A tryptophan is the most distinctive residue of the site studied here. It sits on a strand of an S24 family peptidase from Mucilaginibacter, and its broad, flat ring gives a binder a large aromatic surface to rest against. The S24 family also includes LexA, the bacterial repressor that cuts itself.

The sequence of the target, which may be one domain of the full protein, was: MAVPTRVSKATDGIPMYEISATASGLEVYNDINDMQAVGRMNFPGIEDCDFALPVWGHSMYPYLENGCWVALKIIHDKKILPGEVYYIEWGDYRMYKRLLQSSNPEEVVAHSDNTTEMVGNQLKYAPFTIKIADIKKLCLVKDIHKKHNH

The binder was a minibinder of 71 residues, and its starting sequence was: SEEEELRELLKKVPGLSPSEVENIIRIVKNNPEARRELIEALKKKPDSIVIVREIIFDLIFGGPPVSVFDN

Here is the predicted structure of the unmutated complex.
């Protein structure tokens, strides 16, 4: 008796890449296909993800904490689920943002979850619009791996 | 307007493409404090792509650009 089985356990998880930037620049080595993984992430529920990246900064706190890692699924058709958090490459920038529906259907609103940091009476991380056509890479955040107490 | 003033200052910065200028304008459109900070920084250092990118990076990430490695 032969039972067809998908061999989902043959993978050692997804590669983790560390991308660095100097304090003076936005340029990083941008081609993940040319990078060597610094480790692998292997947790239940990330089998459909492509790679993992670290989170930088505080603009997505508390949802994404500085120094955590996220499992990412590449979105090839640029179909955005409004309200979900994405890693995006847009212009010369790499960022994590919650993408919200815009009144212009050719755009999305890039929203930063940190609404507690203020400059006077205004949000430090004010939302802005981006053209969907200008997004060079779009990845859905599927899982978050935080660094506390193991 | 402040937006027009900022656009003209950004166009003079060596190494900023026209598309990056417009992306910066988008990032600060709803952020008058950041727009004024950029204008003032460029009045003091009109040619510095570094100061522009440091200000914008802080708005995107909430901190200076950080190497996650010590080189």
């Amino acid at each position: 008796m032969a039972v067809p089985t998908r061999v989902s356990k043959a993978t050692d998880g997804i590669p983790m890449y560390e991308i660095s930037a100097t304090a003076s620049g936005l340029e990083v080595y941008n081609d993940i296909n040319d990078m060597q993984a610094v480790g692998r992430m292997n947790f239940p529920g990330i089998e459909d993800c492509d790679f993992a990246l670290p989170v930088w900064g505080h603009s997505m706190y508390p949802y994404l904490e500085n120094g955590c890692w996220v499992a990412l699924k590449i979105i090839h058709d640029k179909k955005i689920l409004p309200g979900e958090v994405y890693y995006i490459e847009w212009g010369d920038y790499r960022m994590y943002k919650r993408l919200l529906q815009s009144s212009n259907p050719e755009e999305v609103v890039a929203h930063s979850d940190n609404t507690t940091e203020m400059v006077g009476n205004q949000l430090k991380y004010a939302p802005f619009t981006i053209k969907i056509a200008d997004i060079k890479k779009l990845c859905l955040v599927k899982d978050i791996h935080k660094k506390h107490n193991h | 307007s402040e937006e027009e003033e900022l656009r003209e200052l950004l166009k003079k910065v060596p190494g900023l493409s026209p598309s990056e200028v417009e992306n910066i304008i988008r990032i600060v459109k709803n952020n008058p404090e950041a727009r004024r900070e950029l204008i003032e920084a460029l009045k003091k250092k009109p040619d510095s792509i570094v100061i522009v990118r440091e200000i914008i990076f802080d708005l995107i990430f909430g901190g200076p650009p950080v190497s996650v490695f010590d080189n």

The tryptophan is Trp90 of the target. In the starting model, Asn23 and Ile27 on the binder's second helix lay against it. Arg26, on the same helix, paired with the target's Glu107 and hydrogen-bonded to Thr129. Further along, the binder's Asn30 and Asn31 reached the target loop running from Lys124 to Pro127. On the fourth helix, Ile56 rested on the target's Tyr93, while Asp58 paired with Lys124. The loop after that helix began with Phe61, which covered the target's Trp56, Arg94 and Met95.

Every structure and every binding result described below was computed by a model; none was measured in a laboratory.

Each step made one change to the best design so far, called the baseline. A change was carried forward only if the predictions ranked it above that baseline.

### Step 1: D58V

This change replaced the aspartate near the end of the binder's fourth helix with valine. Asp58 had formed a salt bridge with the target's Lys124. The variant was predicted to bind much worse, and the baseline was kept. Val58 made only slight contact with the target's Tyr125, and nothing took over the pairing with Lys124. The likely reason is charge: valine is uncharged and cannot answer a lysine.

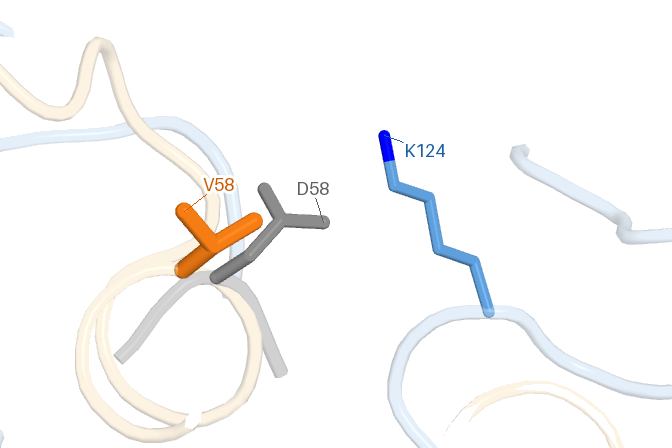
Close-up of D58V with the target's Lys124; the old side chain is gray, the new one orange and the target residue blue. The close-ups each come from a single predicted structure, whose polar contacts are dashed; a bond that most other predictions lack is treated as absent in the text.

### Step 2: N23G

Asn23 sat on the binder's second helix, with its side chain against the target's Trp90. The change to glycine removed that side chain altogether. Predicted affinity fell sharply, so Asn23 stayed in the baseline. The model could not place the variant reliably at the site, which leaves no new contacts to describe. A plausible reason is that glycine had nothing to set against the tryptophan ring.

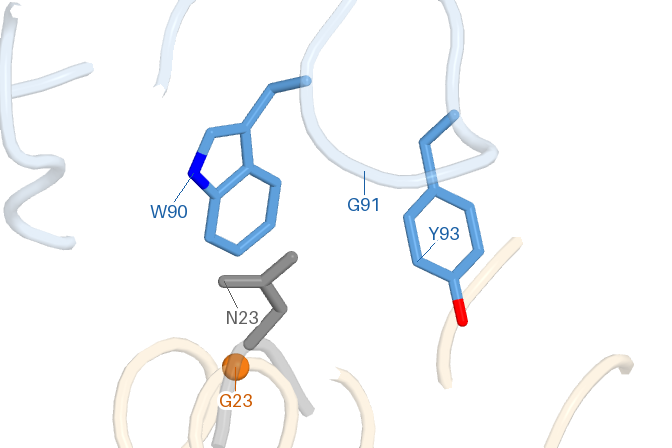
Close-up of N23G with the target's Trp90, Gly91 and Tyr93.

### Step 3: G62I

Gly62 lay in the loop after the binder's fourth helix, where it just grazed the target's Gly57, His58, Ser59 and Tyr125. The change put a branched, greasy side chain at this point. It was predicted to destabilize the complex strongly, and the baseline did not move. No trustworthy placement of the variant emerged. Size offers the simplest inference: the loop ran close to the target here, probably with little room for isoleucine.

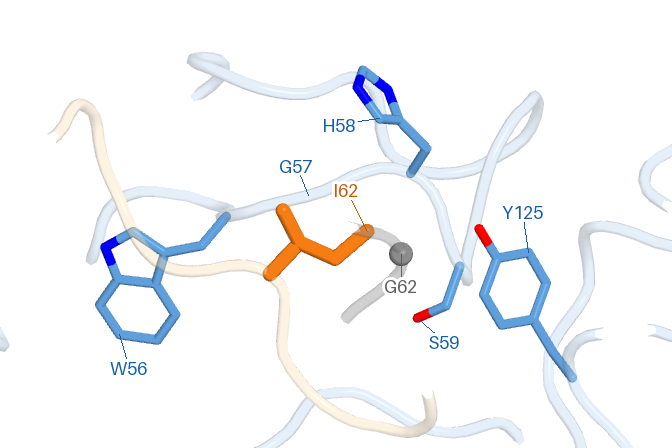
Close-up of G62I, with the variant laid onto the earlier design's pose, beside the target's Trp56, Gly57, His58, Ser59 and Tyr125.

### Step 4: N30D

Asn30, in the loop after the binder's second helix, used its side chain to hydrogen-bond with the backbone of the target's Pro127. Aspartate is almost the same size and shape but carries a negative charge. With this change the design was predicted to bind far worse, and Asn30 was retained. The variant's position on the target was too uncertain to read contacts from. Since size barely differed, the added charge, and with it the loss of the neutral amide, was the probable cause.

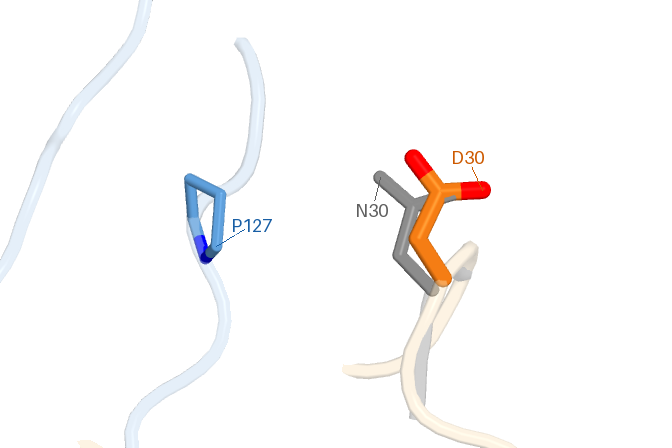
Close-up of N30D with the target's Pro127.

### Step 5: N31L

The neighboring Asn31 did two things: its side chain hydrogen-bonded to the backbone of the target's Lys124, and it rested on Ala126. Leucine is of similar size but has no polar group. Predicted affinity dropped by a large margin, and the change was not carried forward. Leu31 still lay on Ala126, but the hydrogen bond to Lys124 was gone. Elsewhere, Asn30 lost its bond to the backbone of Pro127, Arg26 its contact with Lys131, and Phe61 its contact with Met95. The side chain's lost polarity probably mattered most, because the greasy contact survived.

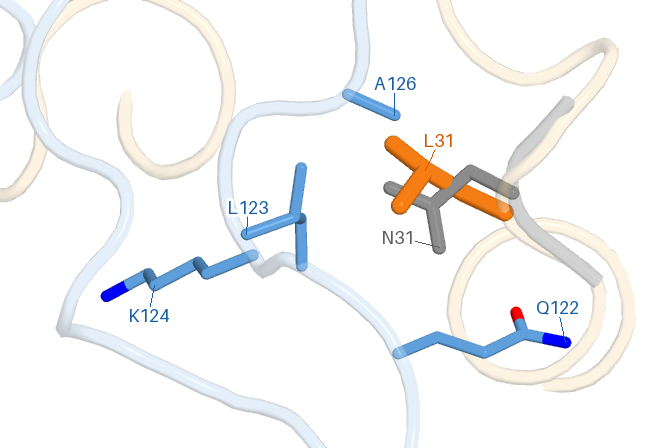
Close-up of N31L with the target's Gln122, Leu123, Lys124 and Ala126.

### Step 6: I56E

Ile56 sat on the binder's fourth helix and pressed against the ring of the target's Tyr93. The change swapped this greasy side chain for a negatively charged one. It was predicted to destabilize the complex severely, leaving the baseline untouched. The model gave no dependable pose for the variant. Glutamate's charge was presumably a poor match for a spot where a nonpolar side chain had met an aromatic ring.

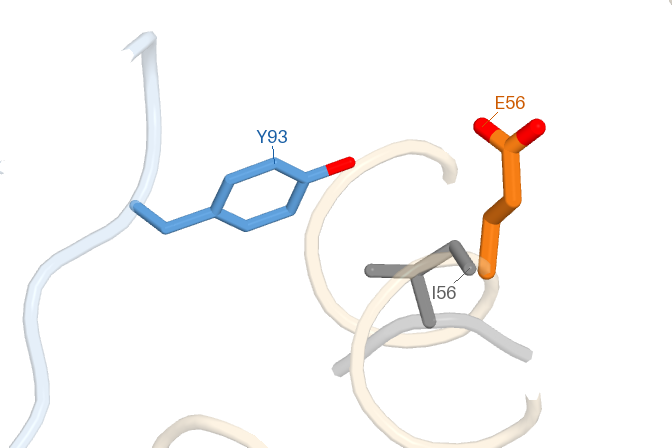
Close-up of I56E with the target's Tyr93.

### Step 7: N23I

This step returned to Asn23 and its contact with Trp90, this time with a greasy, branched replacement. The variant was predicted to bind worse, though the drop was smaller than with glycine at the same position. The baseline kept its asparagine. Ile23 touched both Trp90 and Tyr93, and the binder's Arg26, Glu54 and Pro65 gained contacts with the target's Trp90, Ala23 and Thr22 in turn. Against that, Ile27 lost Tyr93 and Phe61 lost Met95. The contacts alone do not settle why the balance was unfavorable; the added bulk may have disturbed its neighbors.

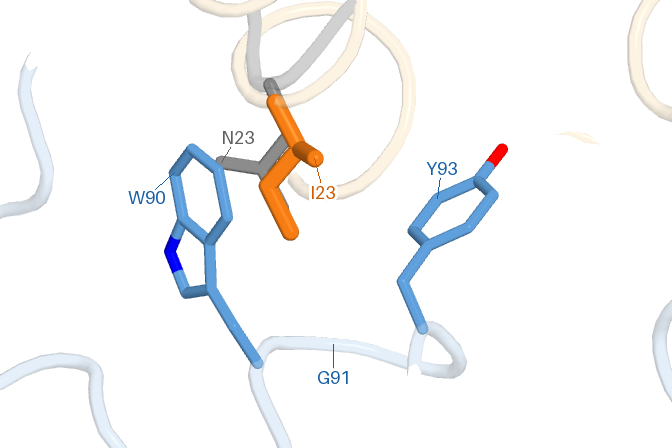
Close-up of N23I with the target's Trp90, Gly91 and Tyr93.

### Step 8: N23E

Here the same asparagine, still resting on Trp90, gave way to glutamate, which is longer and negatively charged. Predicted affinity fell heavily, and Asn23 remained. The variant could not be positioned with any assurance. One likely reason is that a full negative charge sat poorly beside the aromatic surface of the tryptophan.

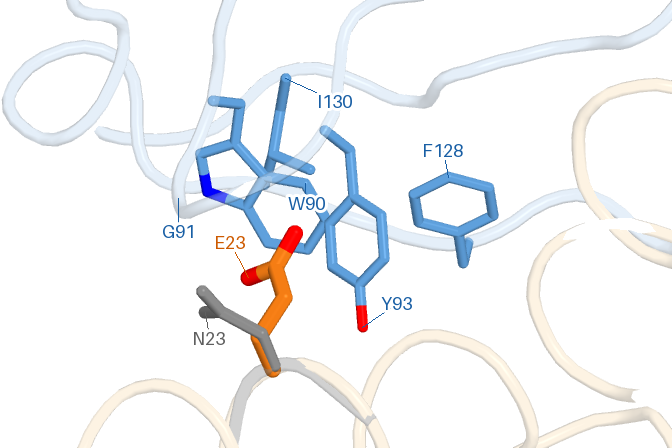
Close-up of N23E, with the variant laid onto the earlier design's pose, beside the target's Trp90, Gly91, Tyr93, Phe128 and Ile130.

### Step 9: V66L

Val66 was in the binder's C-terminal loop and made no more than a glancing contact with the target's Trp56. Leucine kept the greasy character and added a little length. The variant was predicted to bind better, and Leu66 was carried forward into a new baseline. Yet Leu66 held no lasting contact with the target in this model. The contacts therefore do not explain the gain.

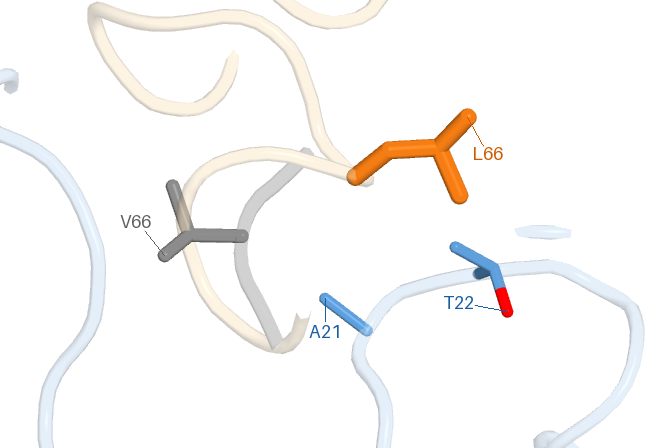
Close-up of V66L with the target's Ala21 and Thr22.

### Step 10: V68G

Two residues further along the loop, Val68 had no lasting contact with the target in the baseline. The change to glycine took away its side chain. Predicted affinity fell, and the baseline kept Val68. Gly68 made no stable contact either, so the interface again offers no direct explanation. Glycine's greater backbone freedom may have left the loop less ordered.

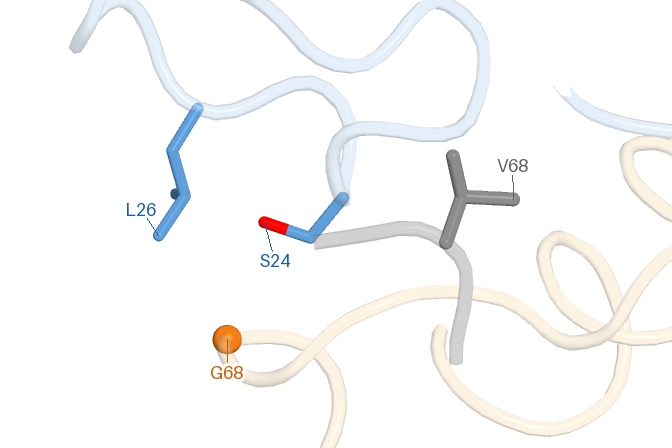
Close-up of V68G, with the old binder laid onto the new pose, beside the target's Ser24 and Leu26.

### Step 11: R26Q

Arg26 was among the busiest residues on the binder's second helix. It formed a salt bridge with the target's Glu107, hydrogen-bonded to both the side chain and the backbone of Thr129, and lay against Trp90, Thr129 and Lys131. One drawback was that its positive charge sat close to that of Lys131. Glutamine is shorter and neutral. The variant was predicted to bind much worse, and Arg26 stayed. Gln26 kept both hydrogen bonds to Thr129 but lost the salt bridge and the broad packing. Phe61 also lost its contact with Met95. The missing positive charge opposite Glu107 was the likely main cost, outweighing any relief near Lys131.

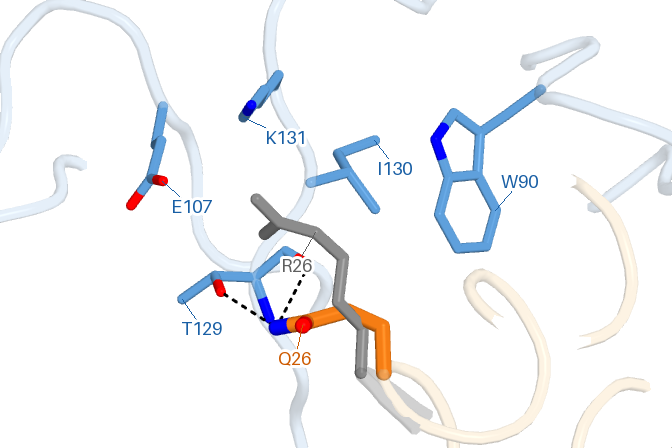
Close-up of R26Q with the target's Trp90, Glu107, Thr129, Ile130 and Lys131.

### Step 12: G62A

This step went back to Gly62, which skimmed past the target's Gly57, His58, Ser59 and Tyr125. Alanine is the smallest side chain that could be added, a single methyl group. Even so, the change was predicted to destabilize the complex strongly, and glycine was kept. No reliable pose came out of the model. Taken with the isoleucine result, this suggests that the position tolerated almost no added bulk.

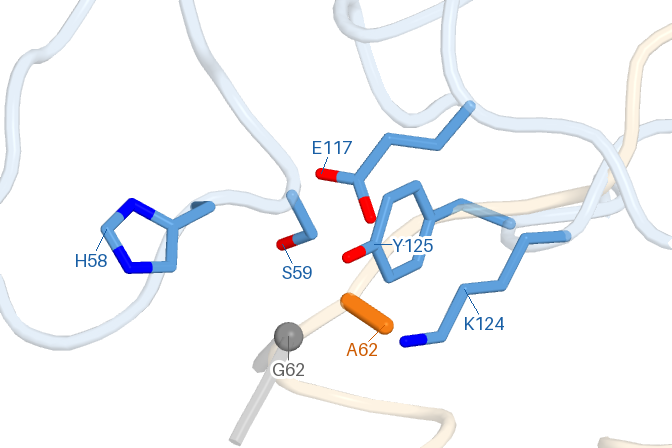
Close-up of G62A, with the variant laid onto the earlier design's pose, beside the target's His58, Ser59, Glu117, Lys124 and Tyr125.

### Step 13: F61D

Phe61 opened the loop after the binder's fourth helix. Its side chain covered the target's Trp56, Arg94 and Met95, while its backbone hydrogen-bonded to the backbone of His58 and Ser59. The change exchanged a large aromatic ring for a small, negatively charged group. The variant was predicted to bind far better, and Asp61 joined Leu66 in the new baseline.

The binder shifted on the target. Asp61 now used its side chain to hydrogen-bond with the backbone of His58 and Ser59 and with Tyr125, and it lay against Gly57, Ser59 and Tyr125. Gly63 gained a backbone hydrogen bond with Arg94, Pro64 reached Ile19, and Ile60 reached Phe128. In exchange, Ile60 gave up its backbone bonds to Ser59 and Lys97, and Glu20 its contact with Asp92. Aspartate probably suited this polar loop because its side chain could form hydrogen bonds that phenylalanine's could not, although the shift means other contacts may share the credit.

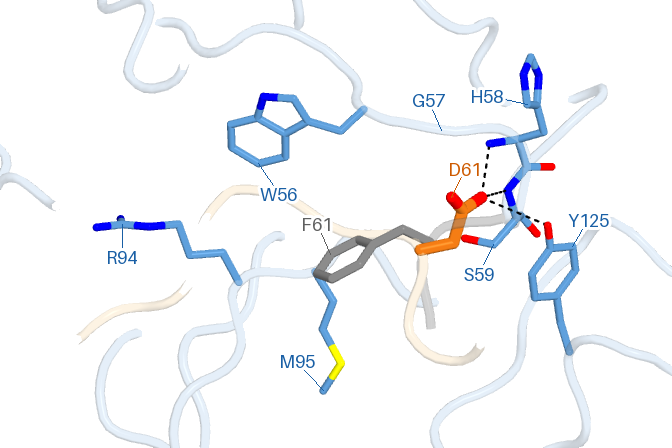
Close-up of F61D with the target's Trp56, Gly57, His58, Ser59, Arg94, Met95 and Tyr125.

### Step 14: G63W

In the new baseline, Gly63 met the target through its backbone alone, hydrogen-bonded to the backbone of Arg94. The change added the largest of the natural side chains. Predicted affinity fell steeply, and Gly63 was kept. Trp63 held the bond to Arg94 and covered the target's Ala21, Trp56 and Arg94, but the binder moved again. Asp61 lost its hydrogen bond to Tyr125 and gained one to Ser59, Pro64 let go of Ile19, and Arg26 no longer lay against Thr129. The bulky ring probably forced this rearrangement, at a cost greater than its own new contacts repaid.

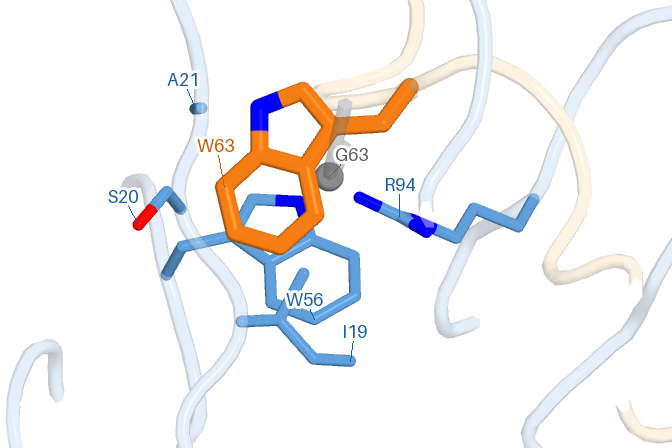
Close-up of G63W with the target's Ile19, Ser20, Ala21, Trp56 and Arg94.

### Step 15: L66N

Since the shift brought by Asp61, Leu66 had been in full contact with the target. It lay against Glu89, Asp92, Tyr93 and Arg94, and its backbone hydrogen-bonded to that of Asp92. Asparagine is similar in size but polar. The variant was predicted to bind worse, so leucine remained. Asn66 kept just one backbone hydrogen bond, now to Glu89, and its side chain no longer packed. Pro64 came away from Ile19 and Ser20, and Asp61 lost Tyr125. The loss of a greasy side chain was a probable cause, though the whole pose had moved.

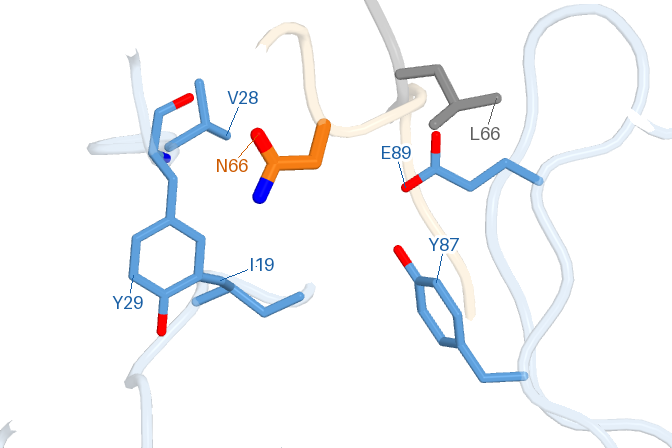
Close-up of L66N, with the old binder laid onto the new pose, beside the target's Ile19, Val28, Tyr29, Tyr87 and Glu89.

### Step 16: N23S

Asn23 still rested on Trp90 in the baseline, and this change tried serine, which is polar but smaller. It was predicted to destabilize the complex, and asparagine held its place once more. Ser23 kept its contact with Trp90. The binder shifted, however: Asn31 lost both its hydrogen bond to the backbone of Lys124 and its contact with Ala126, and Arg26 lost its packing on Thr129. New contacts appeared at Glu20, Ile60 and Asp61. The contact with Trp90 cannot explain the fall, but the losses at Asn31 may have contributed.

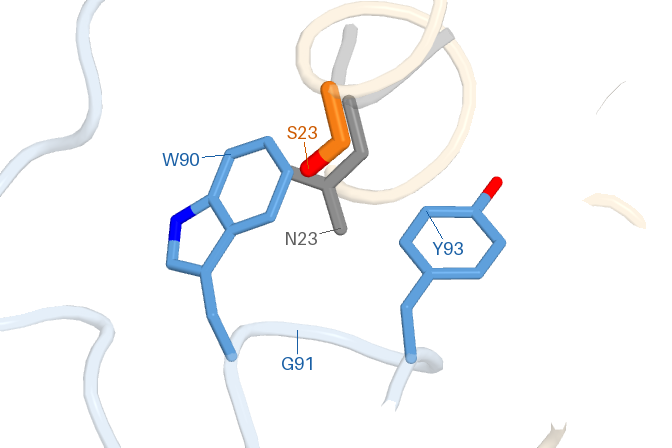
Close-up of N23S with the target's Trp90, Gly91 and Tyr93.

### Step 17: L66Y

Leu66, with its packing on Glu89, Asp92, Tyr93 and Arg94, was replaced by tyrosine, which is larger, aromatic and carries a hydroxyl group. The variant was predicted to bind worse, and the baseline stood. Tyr66 was far from idle: it lay against Ile19, Leu53, Tyr87 and Arg94, hydrogen-bonded to Arg94, and made a backbone bond to Glu89. But the pose shifted, Pro64 lost Ile19 and Ser20, and Asp61 lost Tyr125. The larger ring probably displaced this neighboring loop.

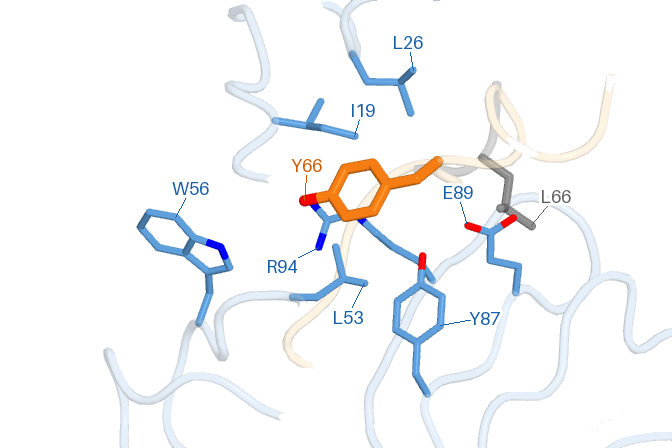
Close-up of L66Y, with the old binder laid onto the new pose, beside the target's Ile19, Leu26, Leu53, Trp56, Tyr87, Glu89 and Arg94.

### The final design

The best design overall was the baseline from step 13, which differed from the start by V66L and F61D. It was predicted to bind far better than the starting design, and its sequence was: SEEEELRELLKKVPGLSPSEVENIIRIVKNNPEARRELIEALKKKPDSIVIVREIIFDLIDGGPPLSVFDN

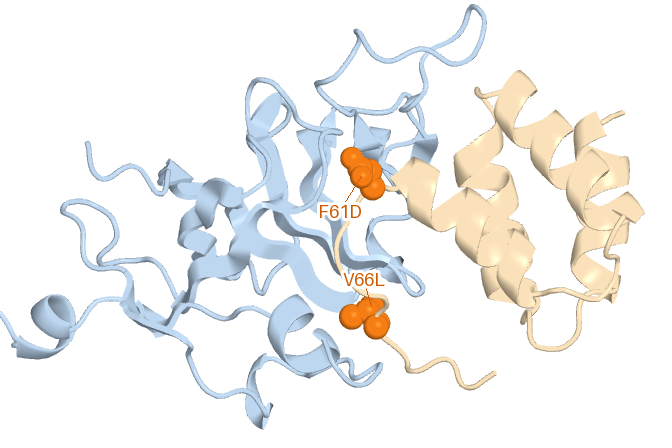
The whole final complex, with the target in pale blue, the binder in pale orange and the side chains that differ from the start as orange spheres.

### What this target wants from a binder

On the second helix, the predictions favored asparagine at position 23, against Trp90; glycine, isoleucine, glutamate and serine all ranked lower, for reasons the contacts only partly explain. They favored a long, positive arginine at 26 to meet Glu107 and Thr129. At 30 and 31 they favored neutral asparagines, whose side chains reached the backbone of Pro127 and Lys124.

On the fourth helix, they favored a greasy residue at 56 against Tyr93 and a negative one at 58 to pair with Lys124.

In the loop that follows, a small acidic side chain at 61 brought the largest predicted gain, beside His58, Ser59 and Tyr125. Glycine was favored at 62 and 63, where added bulk was costly. Leucine did best at 66, ahead of valine, asparagine and tyrosine, though its first gain remained unexplained. Valine was preferred to glycine at 68.

The predictions advised against placing negative charge at 23, 30 or 56, giving up the charged partners of Glu107 and Lys124, or crowding the loop at 62 and 63. They also showed that new contacts alone did not ensure a gain: isoleucine at 23, tryptophan at 63 and tyrosine at 66 all added some, yet each was predicted to bind worse.